Designing an antibody Fv against a Bacillota carrier domain-containing protein

The target sequence is: MMKVSDYILKALQKEYSINSSTNLDEFNYVENGYVDSLGMIQFIVELEDEFNISFSDEEISSSEFQIVGSLIKMVERKINQ

The starting antibody is: VH: QVQLQQSGPELVRPGASVKMSCKASGYLLYEHATHWVKQRPGQALEWIGMIYAQFGVRTLNQKFRGKATLNVDKSSNTAYMQLSSLTSEDSAVYYCARMRNRQNYWGQGTTLTVSS VL: DIQMTQSPASLSASVGETVTITCRASENIDNRLTWYQQKQGKSPQLLVYNANNLAEGVPSRFSGSGSGTQFSLKINSLQPEDFGGYFCQHRDVLWTTFGGGTKLEVK

Predicted complex (target, then binder):
């Protein structure tokens, strides 16, 4: 099982230019055009599969979900539950 | 624990329609994709399609477009599949399933017999 | 559409033997291949996900391997309960395709 941050960054780099200088605690990947519902669904499902977790409607719609750094922390918390 | 309970066997005439149910317990069906699979006796598994109600997404195998209709009722936590214009080729066991890596759960199957 | 070609269609073997079932994808599917066991009259049961990860409760005599277009399920030292049907599956987020299946019969 890959480290949460490494997995999320690798997945997002398929669609975005993210580098070592990017401030992950302020990067809103949704605002930067994860452009269609299919791509977002794919990201969520692959993330749930990799870490054996499930997201609720409340979590998916939260502001924390849209920001890379807080998403990483959310996933890390859910793994340890 | 997680279970998918499917409706009982159906015996129907050619040309009719049938609606099968798949009730989930242990999780909210609305928040997960539900897949439907056909299996004729002694044959391979054939994917019909999926519905992911949370995102309003339905995907059907081209072979089943116009044949199968997929719906979810959130309040009863139940998925439905309707098959129309039935022929003997539709006689099979039909499964509903949640098909994620470690979260892979199947219903017990619904046997459909289309007989003149 | 991605096509999955599974072989052999049937296989006879004795308890204690080692067998291998193969699955070929018509295009690169990375590691997105799943193996199921299906006993007669029962729904499929997960064996292997992502090509080489054993599902919970699956005996270690089962192993999956491969990536890209070529995949294998190996069963070491067959037990009586291992006879039955086996299916590979390519699974994407919103789409899936099954292989044709392998019937593993006692010799």
């Amino acid at each position: 099982m890959m480290k949460v941050s490494d997995y999320i960054l690798k997945a997002l780099q398929k669609e975005y230019s993210i580098n070592s200088s990017t401030n992950l605690d302020e990067f809103n990947y949704v605002e930067n055009g994860y452009v269609d519902s299919l791509g977002m669904i794919q990201f969520i499902v692959e993330l749930e599969d990799e870490f054996n977790i499930s997201f609720s409607d409340e979590e998916i719609s939260s502001s924390e979900f849209q920001i890379v750094g807080s998403l990483i922390k959310m996933v890390e918390r859910k793994i340890n539950q | 624990q997680v279970q998918l309970q499917q409706s009982g066997p159906e015996l129907v005439r050619p040309g009719a329609s049938v609606k099968m149910s798949c009730k989930a317990s242990g999780y909210l069906l609305y928040e997960h994709a539900t897949h439907w699979v056909k299996q004729r006796p002694g044959q391979a598994l054939e994917w019909i399609g999926m519905i992911y109600a949370q995102f309003g997404v339905r995907t059907l195998n081209q072979k089943f477009r116009g044949k199968a209709t997929l719906n979810v009722d959130k309040s009863s936590n139940t998925a439905y599949m309707q098959l129309s214009s039935l022929t003997s080729e539709d006689s099979a066991v039909y499964y509903c399933a949640r098909m994620r890596n470690r979260q892979n759960y199947w219903g017990q199957g619904t046997t459909l017999t289309v007989s003149s | 559409d991605i096509q999955m070609t599974q072989s052999p269609a049937s296989l006879s073997a004795s308890v204690g033997e080692t067998v291998t079932i193969t699955c070929r994808a018509s295009e690169n599917i990375d590691n997105r291949l799943t193996w199921y066991q299906q006993k007669q009259g029962k729904s499929p049961q997960l064996l292997v996900y992502n090509a080489n990860n054993l599902a919970e409760g699956v005996p270690s005599r089962f192993s999956g391997s491969g990536s890209g277009t070529q995949f294998s399920l190996k069963i070491n030292s067959l037990q009586p309960e291992d006879f039955g049907g086996y299916f590979c599956q390519h699974r994407d987020v919103l789409w899936t395709t099954f292989g044709g299946g392998t019937k593993l019969e006692v010799k």

The site on the target combines helical residues, including hydrophobic Leu38, Ile41, Ile44, Val45 and Ile60 and acidic Glu48, Asp49, Glu50 and Asp57, with a loop from Asn52 to Ser56. Numbering is sequential along each chain; H1 to H3 and L1 to L3 are the heavy-chain and light-chain binding loops. All structures and binding effects here are computed, not measured. Each candidate is built from and compared with the working design, the best so far.

1. What happens on changing heavy-chain tyrosine 30 to leucine (H1), with tyrosine 52 to leucine and phenylalanine 55 to tyrosine (H2)? Result: The candidate underperforms in silico, with no reliable pose. The original H2 rings cover target Ile41, Ile44, Val45 and Ile60, while Tyr30 grazes target Asp57. Disturbed hydrophobic packing is a plausible cause.

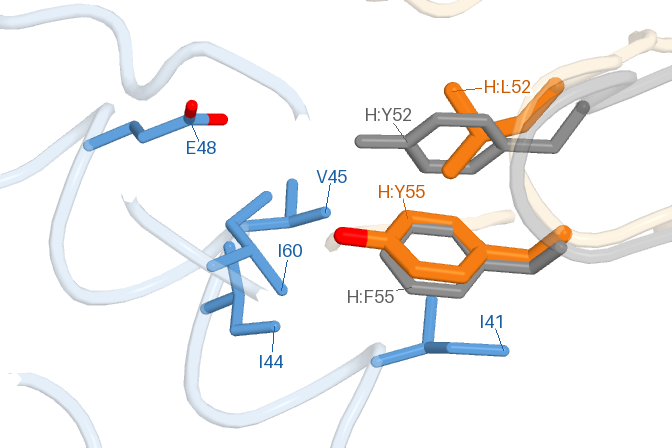
Heavy-chain phenylalanine 55 to tyrosine and tyrosine 52 to leucine near target Ile41, Ile44 and Val45, with old side chains gray, new ones orange and target residues blue. The close-ups each come from a single predicted structure, whose polar contacts are dashed; only those that persist from model to model count as bonds in the text.

2. What about heavy-chain tyrosine 30 to aspartate, with arginine 98 to asparagine and arginine 100 to valine in H3? Result: A much weaker binder is expected, and its placement is uncertain. Arg98 only brushes target Ser54, but Arg100 lies against target Val45 and forms a salt bridge with Asp49. Losing positive charge probably suits this acidic surface poorly.

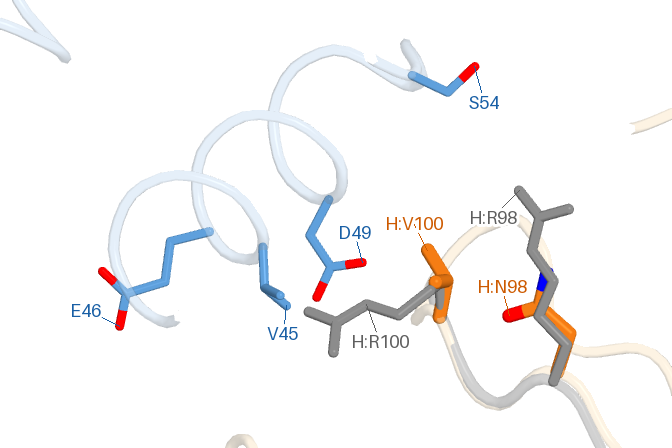
Heavy-chain arginine 100 to valine and arginine 98 to asparagine near target Val45, Asp49 and Ser54.

3. How does heavy-chain tyrosine 30 to lysine fare alone? Result: It is predicted to be tolerated. A glancing contact with target Asp57 becomes a salt bridge, yet brings no clear gain, perhaps because water competes for exposed charges.

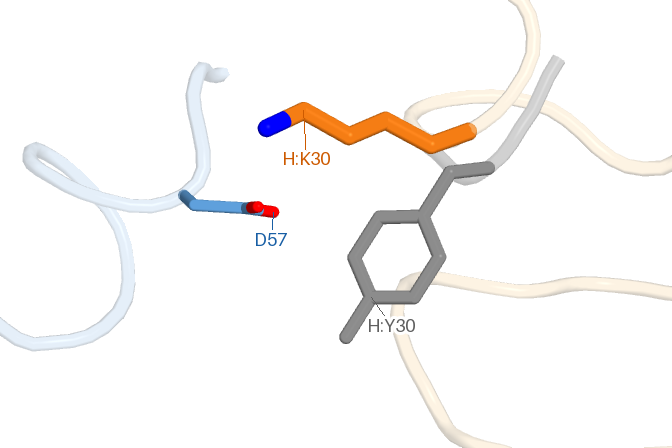
Heavy-chain tyrosine 30 to lysine beside target Asp57.

4. What follows from heavy-chain glutamate 31 to aspartate (H1), phenylalanine 55 to glutamate and arginine 102 to serine (H3)? Result: The combination is predicted to be severely damaging, leaving no dependable pose. Glu31 only skims the target, but an acid replaces the ring on target Ile41, Ile44 and Ile60, and Arg102's hydrogen bond to the target Asp49 backbone is at risk. Either could contribute.

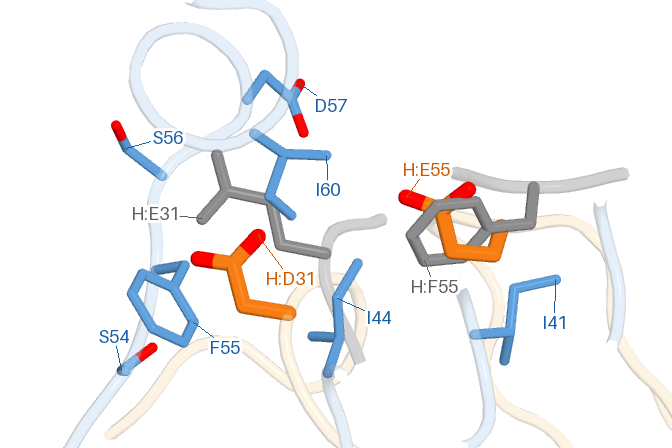
Heavy-chain phenylalanine 55 to glutamate and glutamate 31 to aspartate near target Ile41, Ile44, Asp57 and Ile60.

5. What is the effect of light-chain arginine 91 to lysine in L3? Result: Predicted binding is essentially unchanged. The shorter lysine loses the salt bridge to target Asp49, suggesting that this pairing is dispensable.

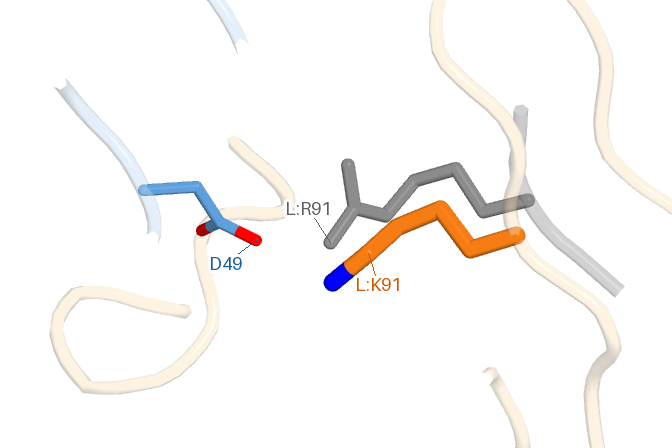
Light-chain arginine 91 to lysine beside target Asp49.

6. What about heavy-chain phenylalanine 55 to valine and arginine 102 to lysine, with light-chain leucine 94 to arginine (L3)? Result: The candidate is predicted to bind far more weakly and cannot be placed reliably. Valine shrinks the group covering the target's isoleucines, and arginine puts charge where Leu94 meets target Leu38. The lysine retains positive charge, but individual effects cannot be separated.

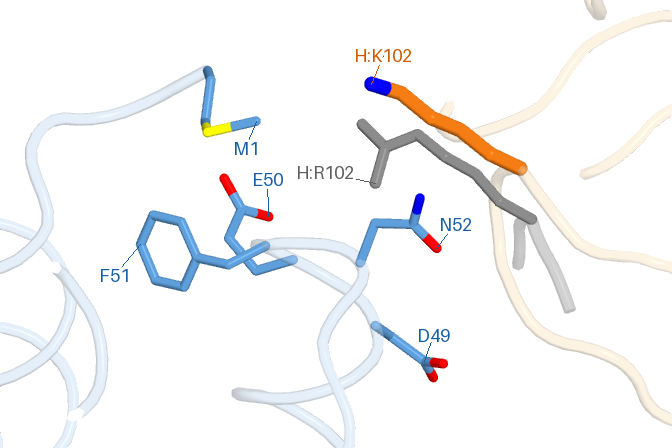
Heavy-chain arginine 102 to lysine near target Asp49, Glu50 and Asn52.

7. How does heavy-chain asparagine 101 to aspartate in H3 compare? Result: The modelled interface deteriorates. The residue still rests on target Asp49 but now shares its charge, and heavy-chain Arg102 loses its backbone contact there. With shape nearly unchanged, repulsion is the likely reason.

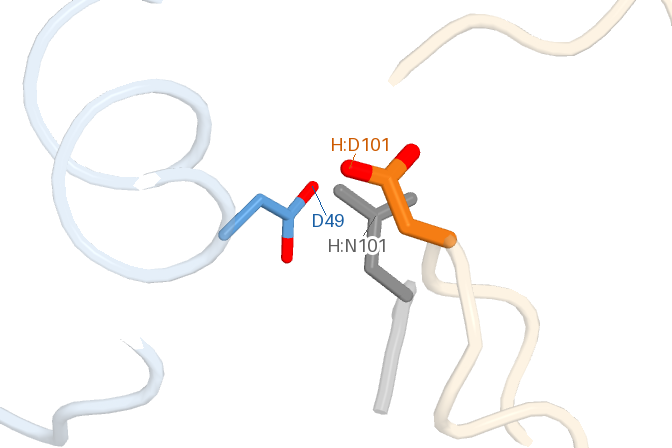
Heavy-chain asparagine 101 to aspartate beside target Asp49.

8. What does heavy-chain glutamine 54 to arginine in H2 do? Result: It is predicted to be advantageous and enters the working design. A hydrogen bond to target Asp57 becomes a salt bridge, and arginine also bonds to the target Phe55 backbone and lies against Ile60. Length and charge both appear useful.

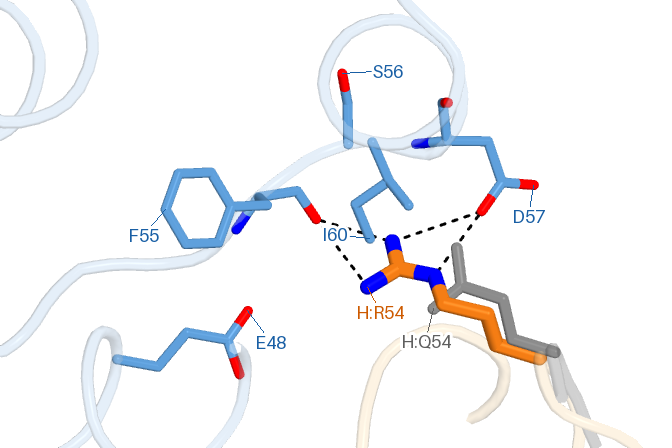
Heavy-chain glutamine 54 to arginine near target Phe55, Asp57 and Ile60.

9. What happens with heavy-chain tyrosine 30 to aspartate, arginine 54 to phenylalanine and arginine 98 to leucine? Result: The set is predicted to be tolerated. Tyr30's hydrogen bond to target Asp57, present in the working design, gives way to a like-charge encounter, and Leu98 makes no lasting contact. Phe54 loses arginine's polar bonds but rests on target Asp57 and Ile60. That packing may compensate, though the contacts do not fully explain the outcome.

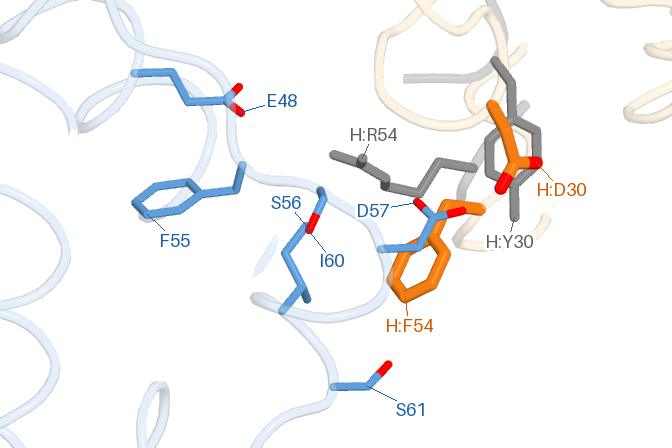
Heavy-chain arginine 54 to phenylalanine and tyrosine 30 to aspartate near target Asp57 and Ile60.

10. What about heavy-chain tyrosine 30 to threonine and histidine 32 to tyrosine (H1), with light-chain asparagine 31 to aspartate (L1)? Result: The candidate performs about equally in silico. Hydrogen bonds from Tyr30 to target Asp57 and His32 to target Ser54 disappear, while the light-chain position stays out of contact. New bonds, including heavy-chain Tyr52 to target Glu48, may offset the losses.

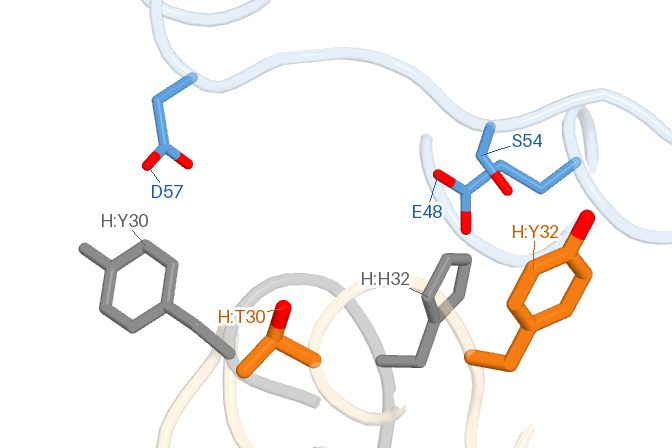
Heavy-chain histidine 32 to tyrosine and tyrosine 30 to threonine near target Ser54 and Asp57.

11. How does heavy-chain arginine 102 to aspartate fare? Result: A weaker binder is expected. Arginine bonds to the backbone of target Asp49 and Glu50 and touches Asn52, whereas aspartate holds no stable contact. It is probably too short and unfavorably charged for this patch.

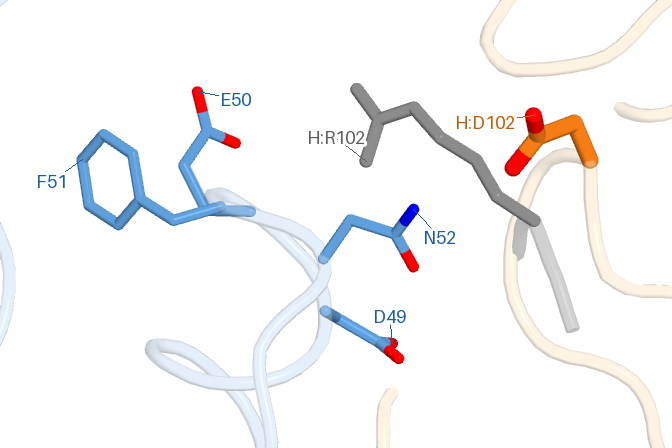
Heavy-chain arginine 102 to aspartate near target Asp49, Glu50 and Asn52.

12. What follows from heavy-chain asparagine 101 to glutamate and arginine 102 to serine, with light-chain leucine 94 to isoleucine? Result: The candidate underperforms in silico. The pose shifts, Glu101 brings like charge against target Asp49, and Ser102 loses arginine's contacts. Ile94 still meets target Leu38, so the H3 replacements are the likelier cause.

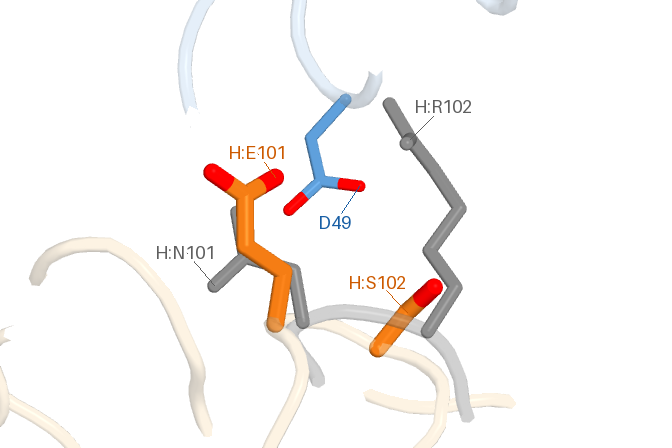
Heavy-chain arginine 102 to serine and asparagine 101 to glutamate near target Asp49, with the old binder laid onto the new pose.

13. What about heavy-chain glutamate 31 to arginine, histidine 32 to phenylalanine and valine 57 to isoleucine (H2)? Result: The modelled interface improves, and all three join the working design. Arg31 turns a faint contact into a hydrogen bond with target Ser54 and packing on Ser56, while Phe32 gives up histidine's bond to Ser54. The larger Ile57 settles against target Ile41. Longer reach and more positive charge may both help, but no replacement is isolated.

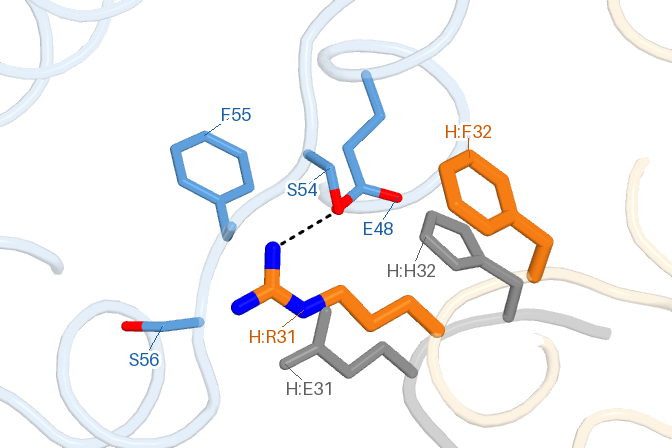
Heavy-chain glutamate 31 to arginine and histidine 32 to phenylalanine near target Ser54 and Ser56.

14. What comes of heavy-chain alanine 33 to glutamate (H1), asparagine 101 to alanine and arginine 102 to lysine? Result: The candidate is predicted to bind more tightly and becomes the working design. Position 33 stays clear of the target. Ala101 sheds its side-chain contacts with target Asp49 but keeps the backbone bond. Lys102 trades arginine's bonds for one from its own backbone to target Asp49 and a salt bridge with Glu50, a plausible but unisolated source of the gain.

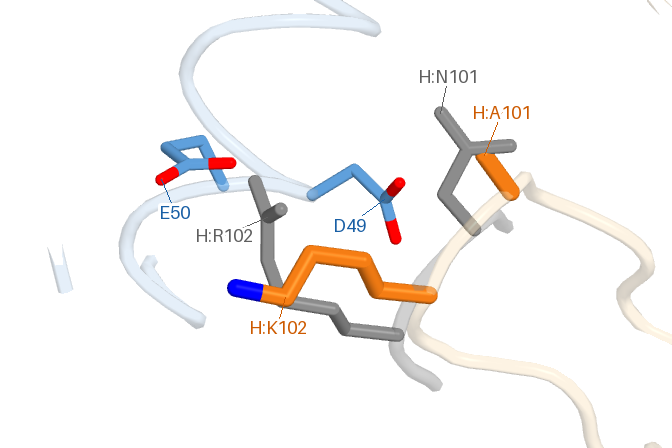
Heavy-chain arginine 102 to lysine and asparagine 101 to alanine near target Asp49 and Glu50, with the old binder laid onto the new pose.

15. How do heavy-chain phenylalanine 55 to leucine, light-chain aspartate 92 to asparagine (L3) and light-chain leucine 94 to isoleucine fare together? Result: They are predicted to be damaging. Leu55 only grazes target Ile41, where the ring sat firmly, and heavy-chain Arg31 loses its packing on the target loop. Asn92 comes just within reach of target Gln42, and Ile94 adds contact with target Ile41, so losing the ring seems the likeliest cause.

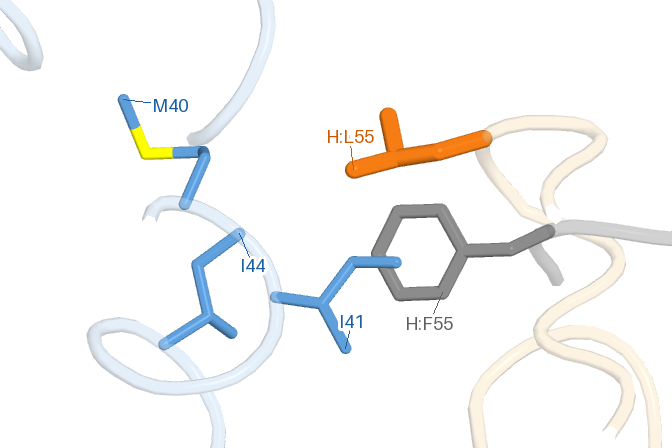
Heavy-chain phenylalanine 55 to leucine near target Met40, Ile41 and Ile44.

16. What about heavy-chain glutamine 103 to serine (H3), with light-chain leucine 94 to isoleucine and tryptophan 95 to arginine (L3)? Result: Little changes in silico. Ser103 keeps the backbone bond to target Asp49 and exchanges packing on Asp49 and Asn52 for a side-chain hydrogen bond. Ile94 preserves contact with target Leu38, and position 95 engages the target in neither form.

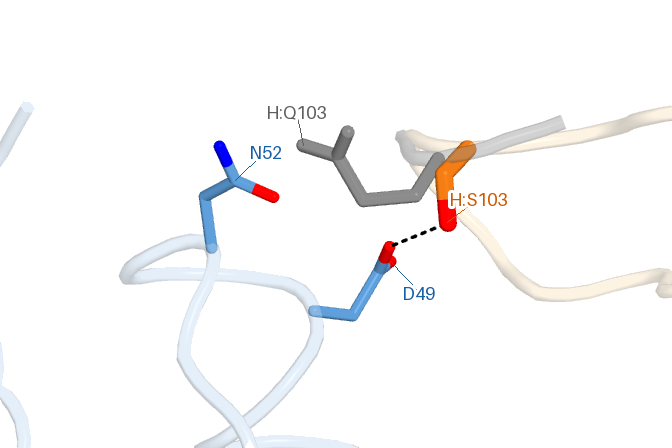
Heavy-chain glutamine 103 to serine near target Asp49 and Asn52.

17. What happens with heavy-chain arginine 31 to serine, lysine 102 to arginine and glutamine 103 to glutamate? Result: A much weaker binder is expected. The pose shifts, and Ser31 keeps only a backbone bond to target Ser54. Arg102 lacks lysine's salt bridge to target Glu50, and Glu103 bonds to target Asn52 instead. Both lose their hold on target Asp49, perhaps repelled by the added acid, so H1 and H3 appear to loosen together.

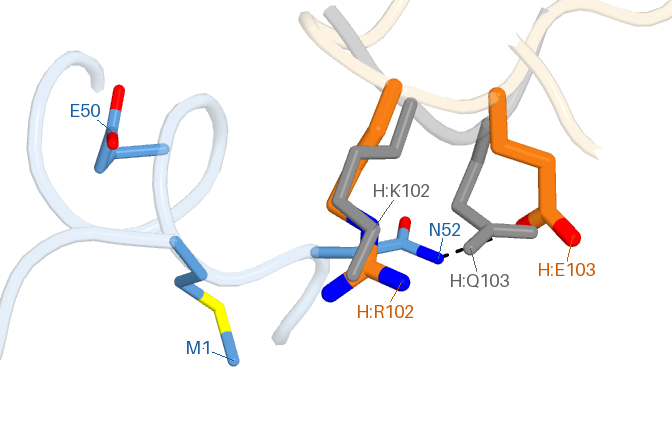
Heavy-chain lysine 102 to arginine and glutamine 103 to glutamate near target Glu50 and Asn52, with the old binder laid onto the new pose.

The best design is candidate 14, carrying the replacements from candidates 8 and 13 as well. It far outperforms the start in silico, with moderate confidence in its modelled interface.

Its sequence is: VH: QVQLQQSGPELVRPGASVKMSCKASGYLLYRFETHWVKQRPGQALEWIGMIYARFGIRTLNQKFRGKATLNVDKSSNTAYMQLSSLTSEDSAVYYCARMRAKQNYWGQGTTLTVSS VL: DIQMTQSPASLSASVGETVTITCRASENIDNRLTWYQQKQGKSPQLLVYNANNLAEGVPSRFSGSGSGTQFSLKINSLQPEDFGGYFCQHRDVLWTTFGGGTKLEVK

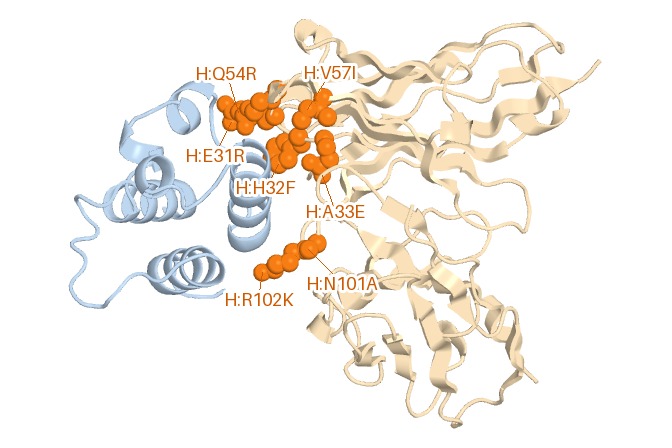
The final complex, with the target pale blue, the binder pale orange and side chains differing from the start as orange spheres.

The predictions favor hydrophobic cover for the target's helical patch: heavy-chain Tyr52 and Phe55 over target Ile41 and Val45, and leucine or isoleucine at light-chain 94 against target Leu38. Around it, they favor long, basic heavy-chain residues: Arg54 toward target Glu48 and Asp57, Arg100 toward Glu48 and Asp49, Lys102 toward Glu50, and Arg31 along the Ser54 loop. Of these, only Arg54 shows a gain as a lone replacement. The backbone of heavy-chain 101 to 103 holds target Asp49, with room for small neutral side chains at 101 and 103. Heavy-chain 30 and light-chain 91 appear more permissive.

The predictions disfavor acids at heavy-chain 101 and 102, and probably 103. Replacing heavy-chain Phe55 also looks risky: every candidate that does so underperforms in silico, though always alongside other replacements.